Engineer: The binder covers a largely helical surface of an AlpA family transcriptional regulator from Citricoccus muralis, along with a short loop and the amino terminus.

The target sequence is: MEEDQLYRPGPTAEYLGSTVNTLAYWRYVGQGPAFIKIGRNVSYRGSDVKAWLQAQTRTRTGEHASA

The starting antibody Fv is: VH: QVQLQQSGPELVRPGASVKMSCKASGYTFTSYTIHWVKQRPGQALEWIGMIFIDVDLITLNQKFRGKATLNVDKSSNTAYMQLSSLTSEDSAVYYCARQRRGLDYWGQGTTLTVSS VL: DIQMTQSPASLSASVGETVTITCRASENILNSLTWYQQKQGKSPQLLVYNADKLAEGVPSRFSGSGSGTQFSLKINSLQPEDFGGYFCQHPGIFSLTFGGGTKLEVK

Co-folded model of the target and the binder:
């Protein structure tokens, strides 16, 4: 996933191994990667998705994916 | 065409270590996660762990912490798994798989036999 | 961690019959449920993703359904090549959980 590229929810879910429905639920409850919404169009910036991933490993009990 | 080509079968003694490989081709290697899965004869599939390749983020099943080590070589599009302190319980077929829409492509499996 | 309970563990059926395999998640996973087929001695193959989407090349006699905590795989009019193993799976972002599997055998 390129840092400065914008991705639609479909490609973002594929990268994360998740679903568009899960991403939509996270946006509704204030969780998940930061997103950009212009009208009805939702996009994810690659750098925001990667940053979110790395932050999640620090907050989960299954943890410590220090590579 | 997407392919995951795994290294050949291994016969090793208890207490040794083994490193197996999974070479990916036909897609952009860094775009999707690679997962490792264990299956003992007649048993269910058991998830070992995964790697987000472009950020080098590794997640292991707790059961395999201290047993399995995951690595990638981006220049050769190859994922590696090392298993240490081998026992007969580690005798199994090990698969690598790519996740995009589920685990849509699987390697052919690497058979590990741990025998005294 | 999310647990996947798959049933039945074993199922006998004849060619031409319709069968249903079920999978229950320990908590709401929306539509994040995948089905695989594994023939003896072979790698698993993707059948269904996102609960109800057929993977490319999968015959239309296979269908997935469900959401939340209860999911089903239905195989209409079994063919000889359909006998083998079936697994559900939840693809969590930081963990994957497989169901215990169902062995589908010819009666």
């Amino acid at each position: 996933m390129e840092e400065d590229q914008l991705y639609r929810p479909g490609p973002t879910a594929e990268y994360l191994g998740s679903t568009v429905n899960t991403l939509a639920y996270w946006r509704y409850v204030g969780q998940g990667p930061a997103f950009i919404k212009i009208g009805r169009n939702v996009s994810y910036r690659g750098s925001d998705v990667k940053a979110w991933l790395q932050a999640q490993t620090r907050t989960r009990t299954g943890e410590h994916a220090s590579a | 065409q997407v392919q995951l080509q795994q290294s050949g079968p291994e016969l090793v003694r208890p207490g040794a270590s083994v490193k197996m490989s999974c070479k990916a081709s036909g897609y952009t290697f860094t775009s999707y996660t690679i997962h490792w899965v264990k299956q003992r004869p007649g048993q269910a599939l058991e998830w070992i762990g995964m790697i987000f390749i472009d950020v080098d983020l590794i997640t292991l099943n707790q059961k395999f912490r201290g047993k399995a080590t995951l690595n990638v070589d981006k220049s050769s599009n190859t994922a590696y798994m090392q298993l240490s302190s081998l026992t007969s319980e580690d005798s199994a077929v090990y698969y690598c798989a790519r996740q995009r829409r589920g685990l849509d492509y699987w390697g052919q499996g690497t058979t590990l036999t741990v025998s005294s | 961690d999310i647990q996947m309970t798959q049933s039945p563990a074993s199922l006998s059926a004849s060619v031409g019959e319709t069968v249903t395999i079920t999978c229950r998640a320990s908590e709401n996973i929306l539509n994040s449920l995948t089905w695989y087929q594994q023939k003896q001695g072979k790698s698993p193959q993707l059948l269904v993703y996102n609960a109800d989407k057929l993977a490319e090349g999968v015959p239309s006699r296979f269908s997935g359904s469900g959401s939340g905590t209860q999911f089903s795989l239905k195989i209409n009019s079994l063919q000889p090549e359909d006998f083998g193993g079936y697994f559900c799976q939840h693809p969590g972002i930081f963990s994957l959980t497989f169901g215990g599997g169902t062995k589908l055998e010819v009666k």

Analyst: Numbering runs sequentially along each chain. HC and LC mark the antibody's heavy and light chains, and residues without a chain label are the target's. Every structure and every change in binding here is computed, not measured.

Engineer: The first round is HC D104S + LC P91L. HC D104 has no steady contact, and LC P91 grazes G17. Is that a help, a hindrance or neither?

Analyst: A predicted hindrance. LC L91 presses against G17, but the pose shifts and HC Y32 leaves E14. The leucine may crowd the loop, though either mutation could be responsible.

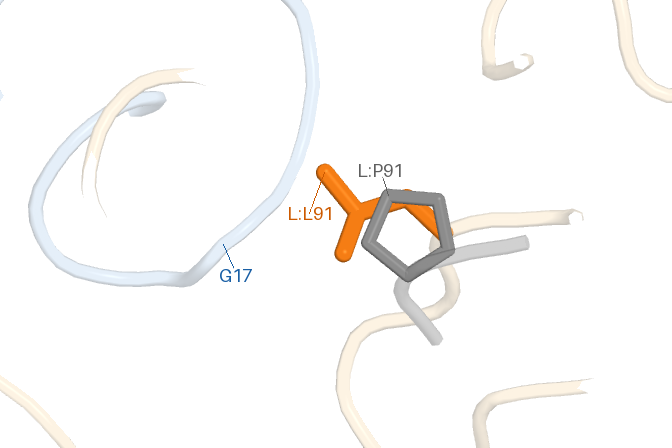
LC P91L beside target G17, with the old side chain gray, the new one orange and target residues blue. Each close-up shows one of several predicted models, with close polar atoms joined by dashes; only those that persist from model to model count as bonds in the text.

Engineer: HC F52 rests on Y15, L16 and L53. Would HC F52Y be a gain or a loss?

Analyst: Neither one, as modelled. The hydroxyl bonds to the L16 backbone, but packing against L16 fades and LC I93 loses S18. These effects may cancel, and the start remains the running best.

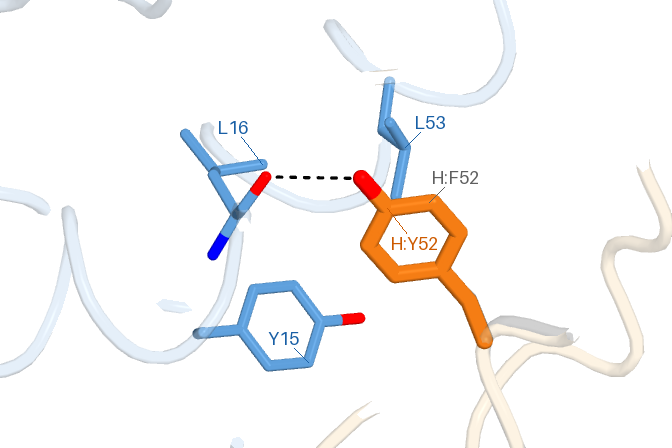
HC F52Y with target Y15, L16 and L53.

Engineer: HC I58 brushes A65, while LC N31 hydrogen-bonds to T19 and touches N21. Following HC I58T + LC N31G, how does the binder compare with the running best?

Analyst: It is predicted to bind worse. Neither new residue holds a contact, and HC R101 packs less against E14. Losing the T19 bond is a plausible cause, but it isn't isolated.

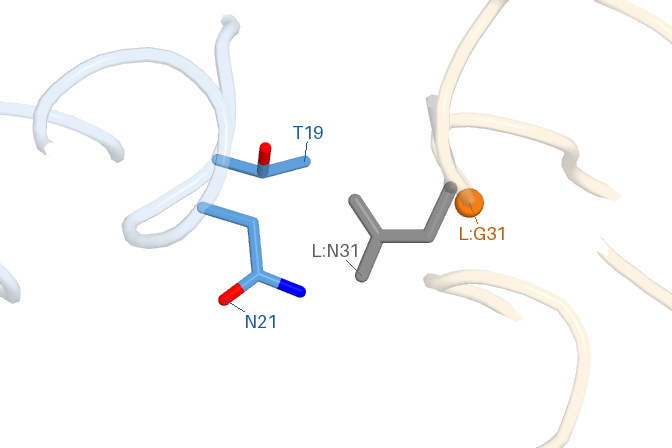
LC N31G with target T19 and N21.

Engineer: What is your verdict on LC N31D, at that same contact with T19 and N21?

Analyst: A predicted help, giving a new running best. LC D31 hydrogen-bonds to both residues and sits against them. LC N50 also reaches T19, though LC F94 loses R60. Aspartate keeps asparagine's size, and its carboxylate probably suits the neighboring hydroxyl and amide donors better.

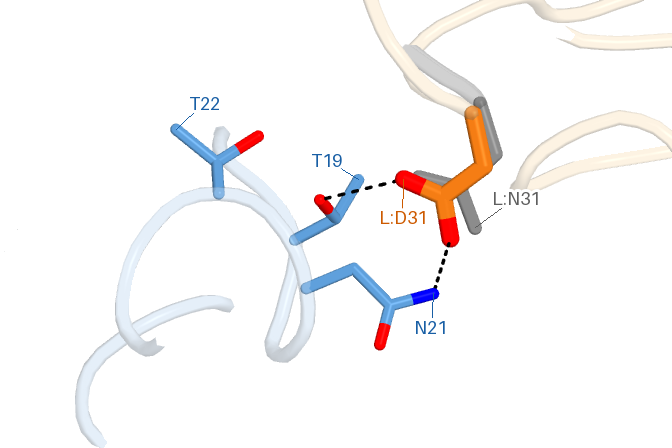
LC N31D with target T19, N21 and T22.

Engineer: HC D54 bonds to Y15 and the M1 backbone and forms a salt bridge with K50. LC F94 lies on L53, Q56 and T57. Is HC D54K + LC F94Q a gain or a loss?

Analyst: A large predicted loss. HC K54 pairs with E2 instead, LC Q94 moves to R60, the pose shifts, and HC Y32 leaves E14. Lysine is probably repelled by K50, although the lost aromatic packing may matter too.

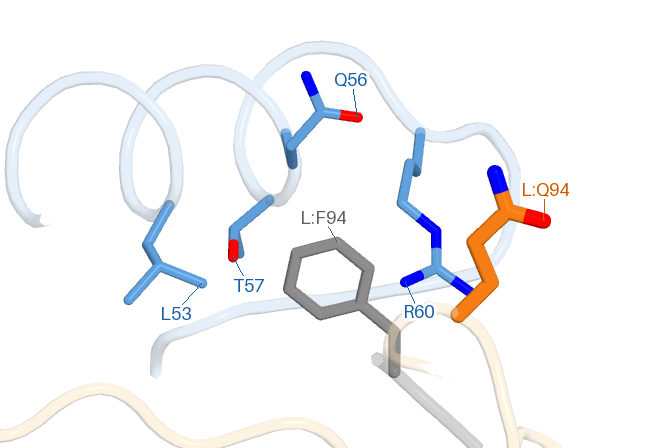
LC F94Q with target L53, Q56, T57 and R60.

Engineer: HC F52Y + LC F94L replaces the ring over Y15, L16 and L53 and the ring over L53, Q56 and T57. How does it compare?

Analyst: It is expected to bind better, and both mutations carry forward. HC Y52 keeps its packing and adds the L16 backbone bond. LC L94 touches Q56, T57 and R60, with a backbone hydrogen bond to R60. The tyrosine was neutral earlier, so the leucine or the combination may explain the gain.

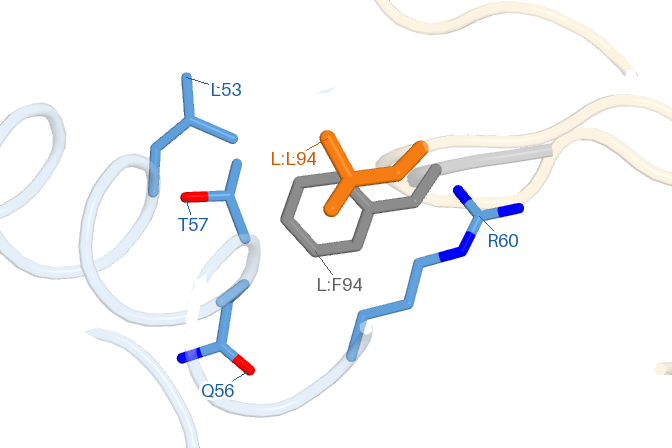
LC F94L with target L53, Q56, T57 and R60.

Engineer: HC V55 leans on K50, and LC P91 still grazes G17. Does HC V55I + LC P91N help or hinder?

Analyst: It helps in the model and becomes the running best. HC I55 reaches L53 as well as K50, while LC N91 only skims G17. LC S32 gains a hydrogen bond to T22, and LC I93 loses W26. Fuller hydrophobic cover is a reasonable explanation, but neither mutation can claim the credit alone.

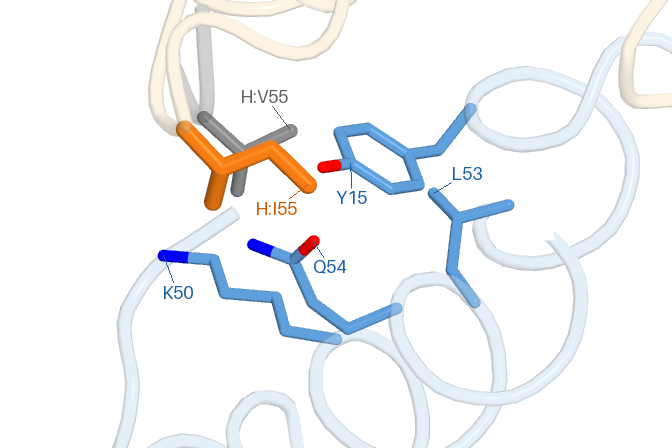
HC V55I with target Y15, K50, L53 and Q54.

Engineer: HC R100 and HC R101 both lie against E14 and form salt bridges to it. Gain or loss for HC R100Q + HC R101Y?

Analyst: A large computed loss. Both replacements still touch E14 and hydrogen-bond to it, but the salt bridges vanish and HC Y32 disengages. Neutral donors seem a poor substitute for positive charge beside this glutamate.

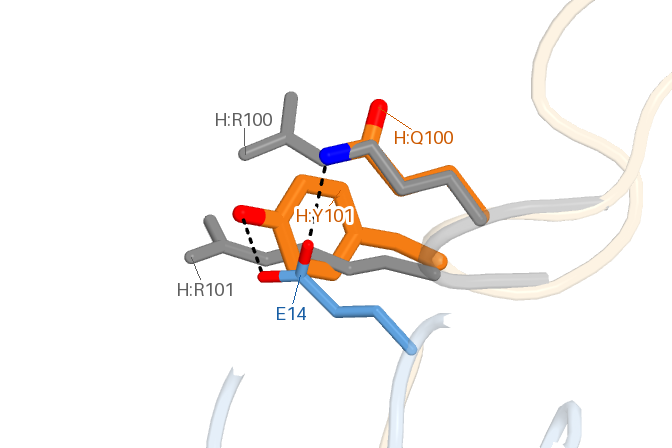
HC R100Q + HC R101Y with target E14.

Engineer: HC Y52 covers Y15, L16 and L53, and LC D31 bonds to T19 and N21. Where does HC Y52D + LC D31T leave the binder?

Analyst: Far behind the running best in predicted binding. The pose shifts, with HC D52 pairing with K50 and LC T31 making a backbone bond to Q5. Packing on E14 and T57 also suffers. A new salt bridge apparently cannot repay the loss of both original sets of contacts.

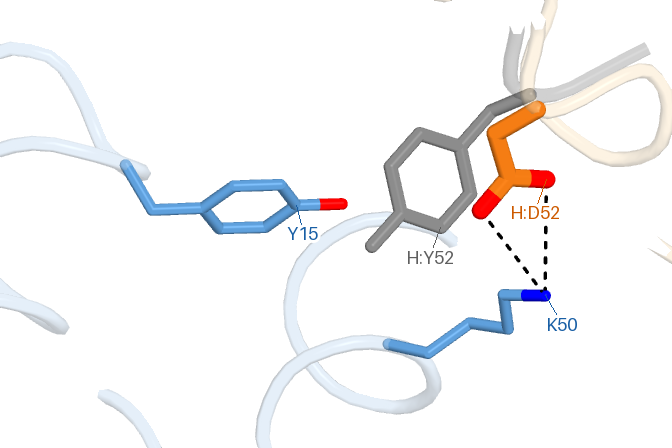
HC Y52D with target Y15 and K50, the old binder laid onto the new pose.

Engineer: HC Y52 also bonds to the L16 backbone, and LC L30 touches T22 and Y25. Your verdict on HC Y52F + LC L30F?

Analyst: A hindrance, by prediction. Both phenylalanines keep the same packing partners, and LC I93 regains W26. However, the L16 bond goes, as do the contacts of LC S32 with T22 and HC Y32 with E14. The missing hydroxyl or the added light-chain bulk could be responsible.

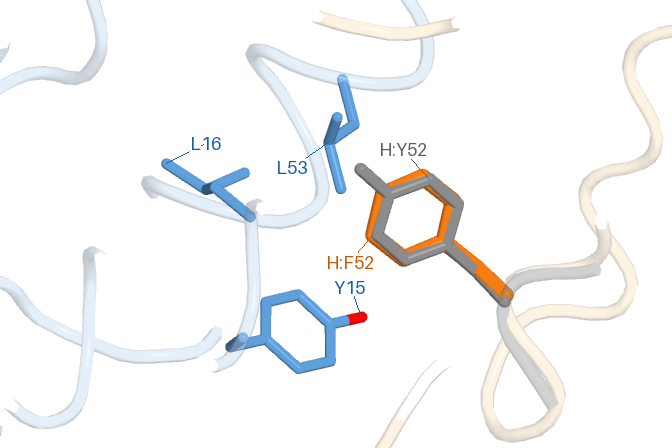
HC Y52F with target Y15, L16 and L53.

Engineer: LC S32 hydrogen-bonds to T22. Would LC S32Q be a gain or a loss?

Analyst: Neither is predicted, so serine stays. The longer glutamine bonds to S18 while resting on T22, and LC N91 bonds to the G17 backbone. This looks like an even exchange of polar contacts.

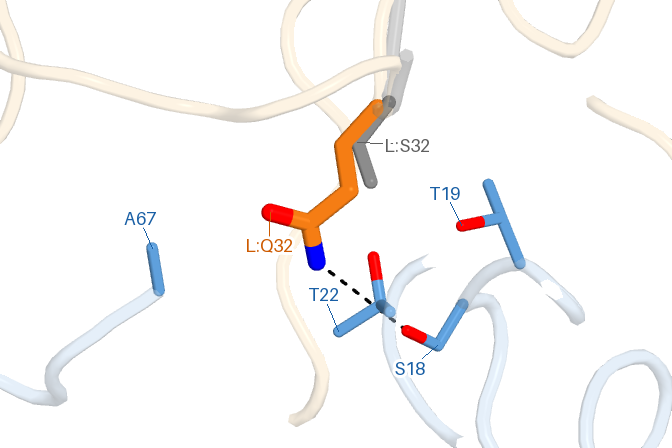
LC S32Q with target S18, T19, T22 and A67.

Engineer: HC L57 sits against L53 and T57. How does HC L57I compare?

Analyst: Modelled binding is comparable, and leucine stays. Isoleucine keeps those contacts and adds Q54, suggesting that this stretch of helix accepts either branched shape.

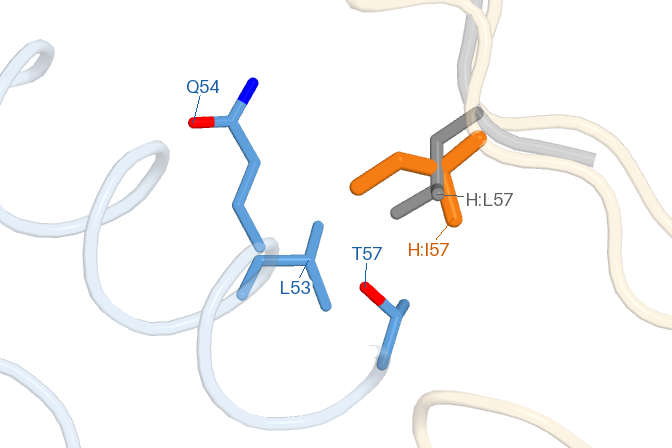
HC L57I with target L53, Q54 and T57.

Engineer: HC I55 covers K50 and L53, and HC R100 pairs with E14. Is HC I55Y + HC R100K a help or a hindrance?

Analyst: A computed hindrance. HC Y55 adds Y15 and bonds to the backbones of M1 and G46, but HC D54 loses its K50 salt bridge. HC K100 touches E14 without a salt bridge, and HC Y32 lets go. The new contacts probably don't compensate for the broken charge pairs.

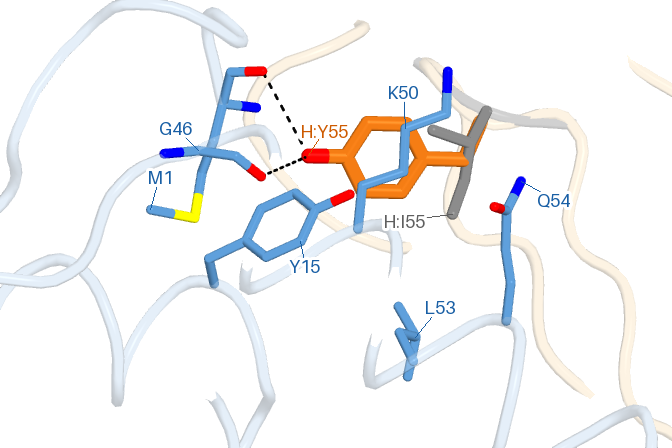
HC I55Y with target M1, Y15, G46, K50, L53 and Q54.

Engineer: LC D31 bonds to T19 and N21. Gain or loss for LC D31H?

Analyst: A predicted loss. Histidine holds N21 but gives up T19. Its larger ring presumably cannot bridge them as the compact carboxylate does.

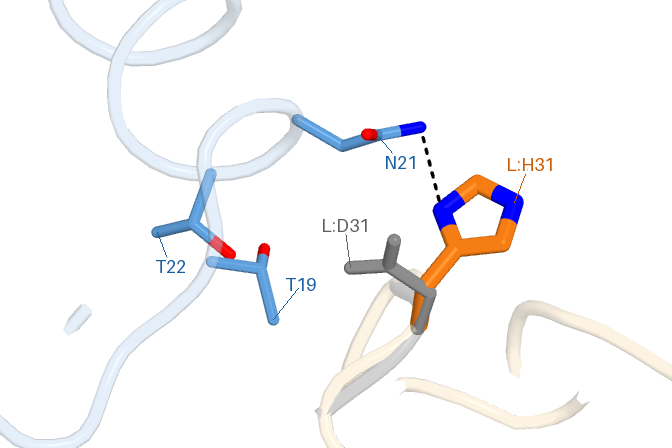
LC D31H with target T19, N21 and T22.

Engineer: LC G92 lightly brushes L16 and G17. Following LC G92T, how does the binder compare?

Analyst: It is expected to bind comparably, so glycine stays. The threonine only skims G17. HC I55 gains Q54, LC I93 gains L53, and LC N91 bonds to the G17 backbone, while LC S32 loses T22. Those changes may roughly balance.

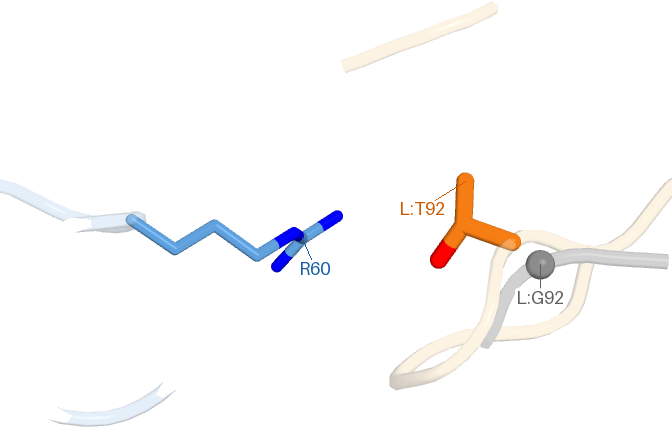
LC G92T with target R60.

Engineer: HC D54 holds M1, Y15 and K50, and LC L94 now lies on Q56 and T57. Your verdict on HC D54T + LC L94I?

Analyst: A large hindrance in the model. HC T54 keeps only the Y15 bond, and LC I94 only T57. LC I93 regains W26, but HC Y32 leaves E14. Threonine cannot balance the charge on K50, a likely cost that is entangled with the light-chain mutation.

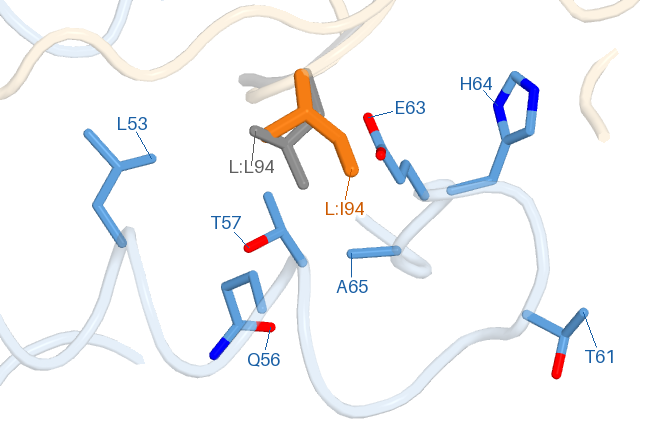
LC L94I with target L53, Q56, T57, T61, E63, H64 and A65.

Engineer: HC D54Y + LC S32E replaces that same partner of M1, Y15 and K50, along with the serine bonded to T22. Gain or loss?

Analyst: A large predicted loss. HC Y54 turns to M1 and E2, abandoning Y15 and K50, and HC Y32 again leaves E14. LC E32 keeps the T22 bond and adds packing there, so suspicion falls mainly on the missing aspartate.

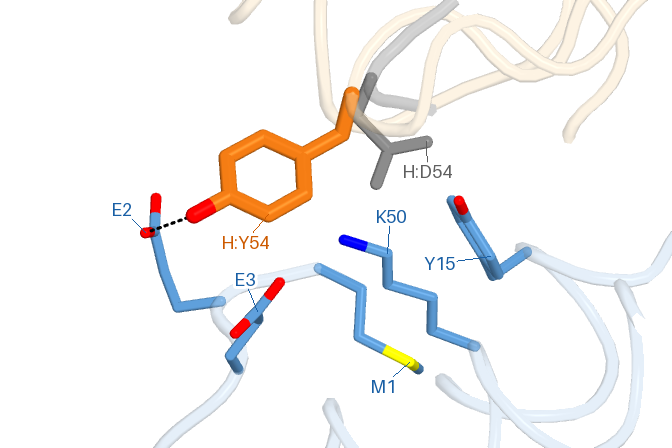
HC D54Y with target M1, E2, E3, Y15 and K50.

Engineer: HC Y52 covers Y15, L16 and L53, and HC R101 pairs with E14. How does HC Y52R + HC R101N compare?

Analyst: It is predicted to bind worse. HC R52 bonds to the Y15 and L16 backbones and still touches L16 and L53, but HC N101 scarcely reaches E14. LC I93 regains W26, while HC Y32, HC D54 and HC Q99 loosen from E14, M1 and G17 respectively. Losing the salt bridge or the aromatic ring could explain it.

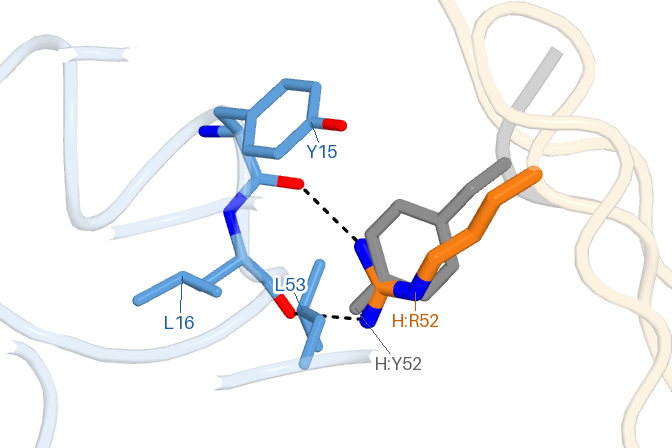
HC Y52R with target Y15, L16 and L53.

Engineer: Which design is best overall?

Analyst: The one carrying HC F52Y + HC V55I + LC N31D + LC P91N + LC F94L. It is predicted to bind far better than the start, with a confidently modelled interface.

Its sequence is: VH: QVQLQQSGPELVRPGASVKMSCKASGYTFTSYTIHWVKQRPGQALEWIGMIYIDIDLITLNQKFRGKATLNVDKSSNTAYMQLSSLTSEDSAVYYCARQRRGLDYWGQGTTLTVSS VL: DIQMTQSPASLSASVGETVTITCRASENILDSLTWYQQKQGKSPQLLVYNADKLAEGVPSRFSGSGSGTQFSLKINSLQPEDFGGYFCQHNGILSLTFGGGTKLEVK

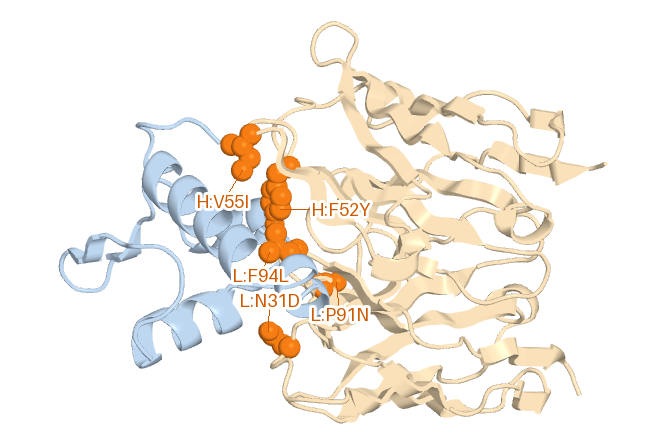
The final complex, with the target pale blue, the binder pale orange and side chains that differ from the start as orange spheres.

Engineer: So what does this target want from a binder?

Analyst: The predictions favor charge pairing around a hydrophobic patch. E14 takes arginines at HC 100 and HC 101, with HC Y32 alongside. K50, Y15 and the M1 backbone take aspartate at HC 54. The patch of Y15, L16 and L53 suits an aromatic at HC 52, tyrosine in the best design. Branched hydrophobic residues at HC 55, HC 57, LC 93 and LC 94 cover the neighboring helix. T19 and N21 favor aspartate at LC 31, the clearest preference because single mutations isolate it.

LC 32, LC 92 and HC 57 tolerate the single substitutions tried. The predictions argue against replacing HC D54 or either arginine, making HC 52 charged, or giving up the T19 bond, although most of that evidence comes from paired mutations. New contacts that displace these established ones bring no predicted gain.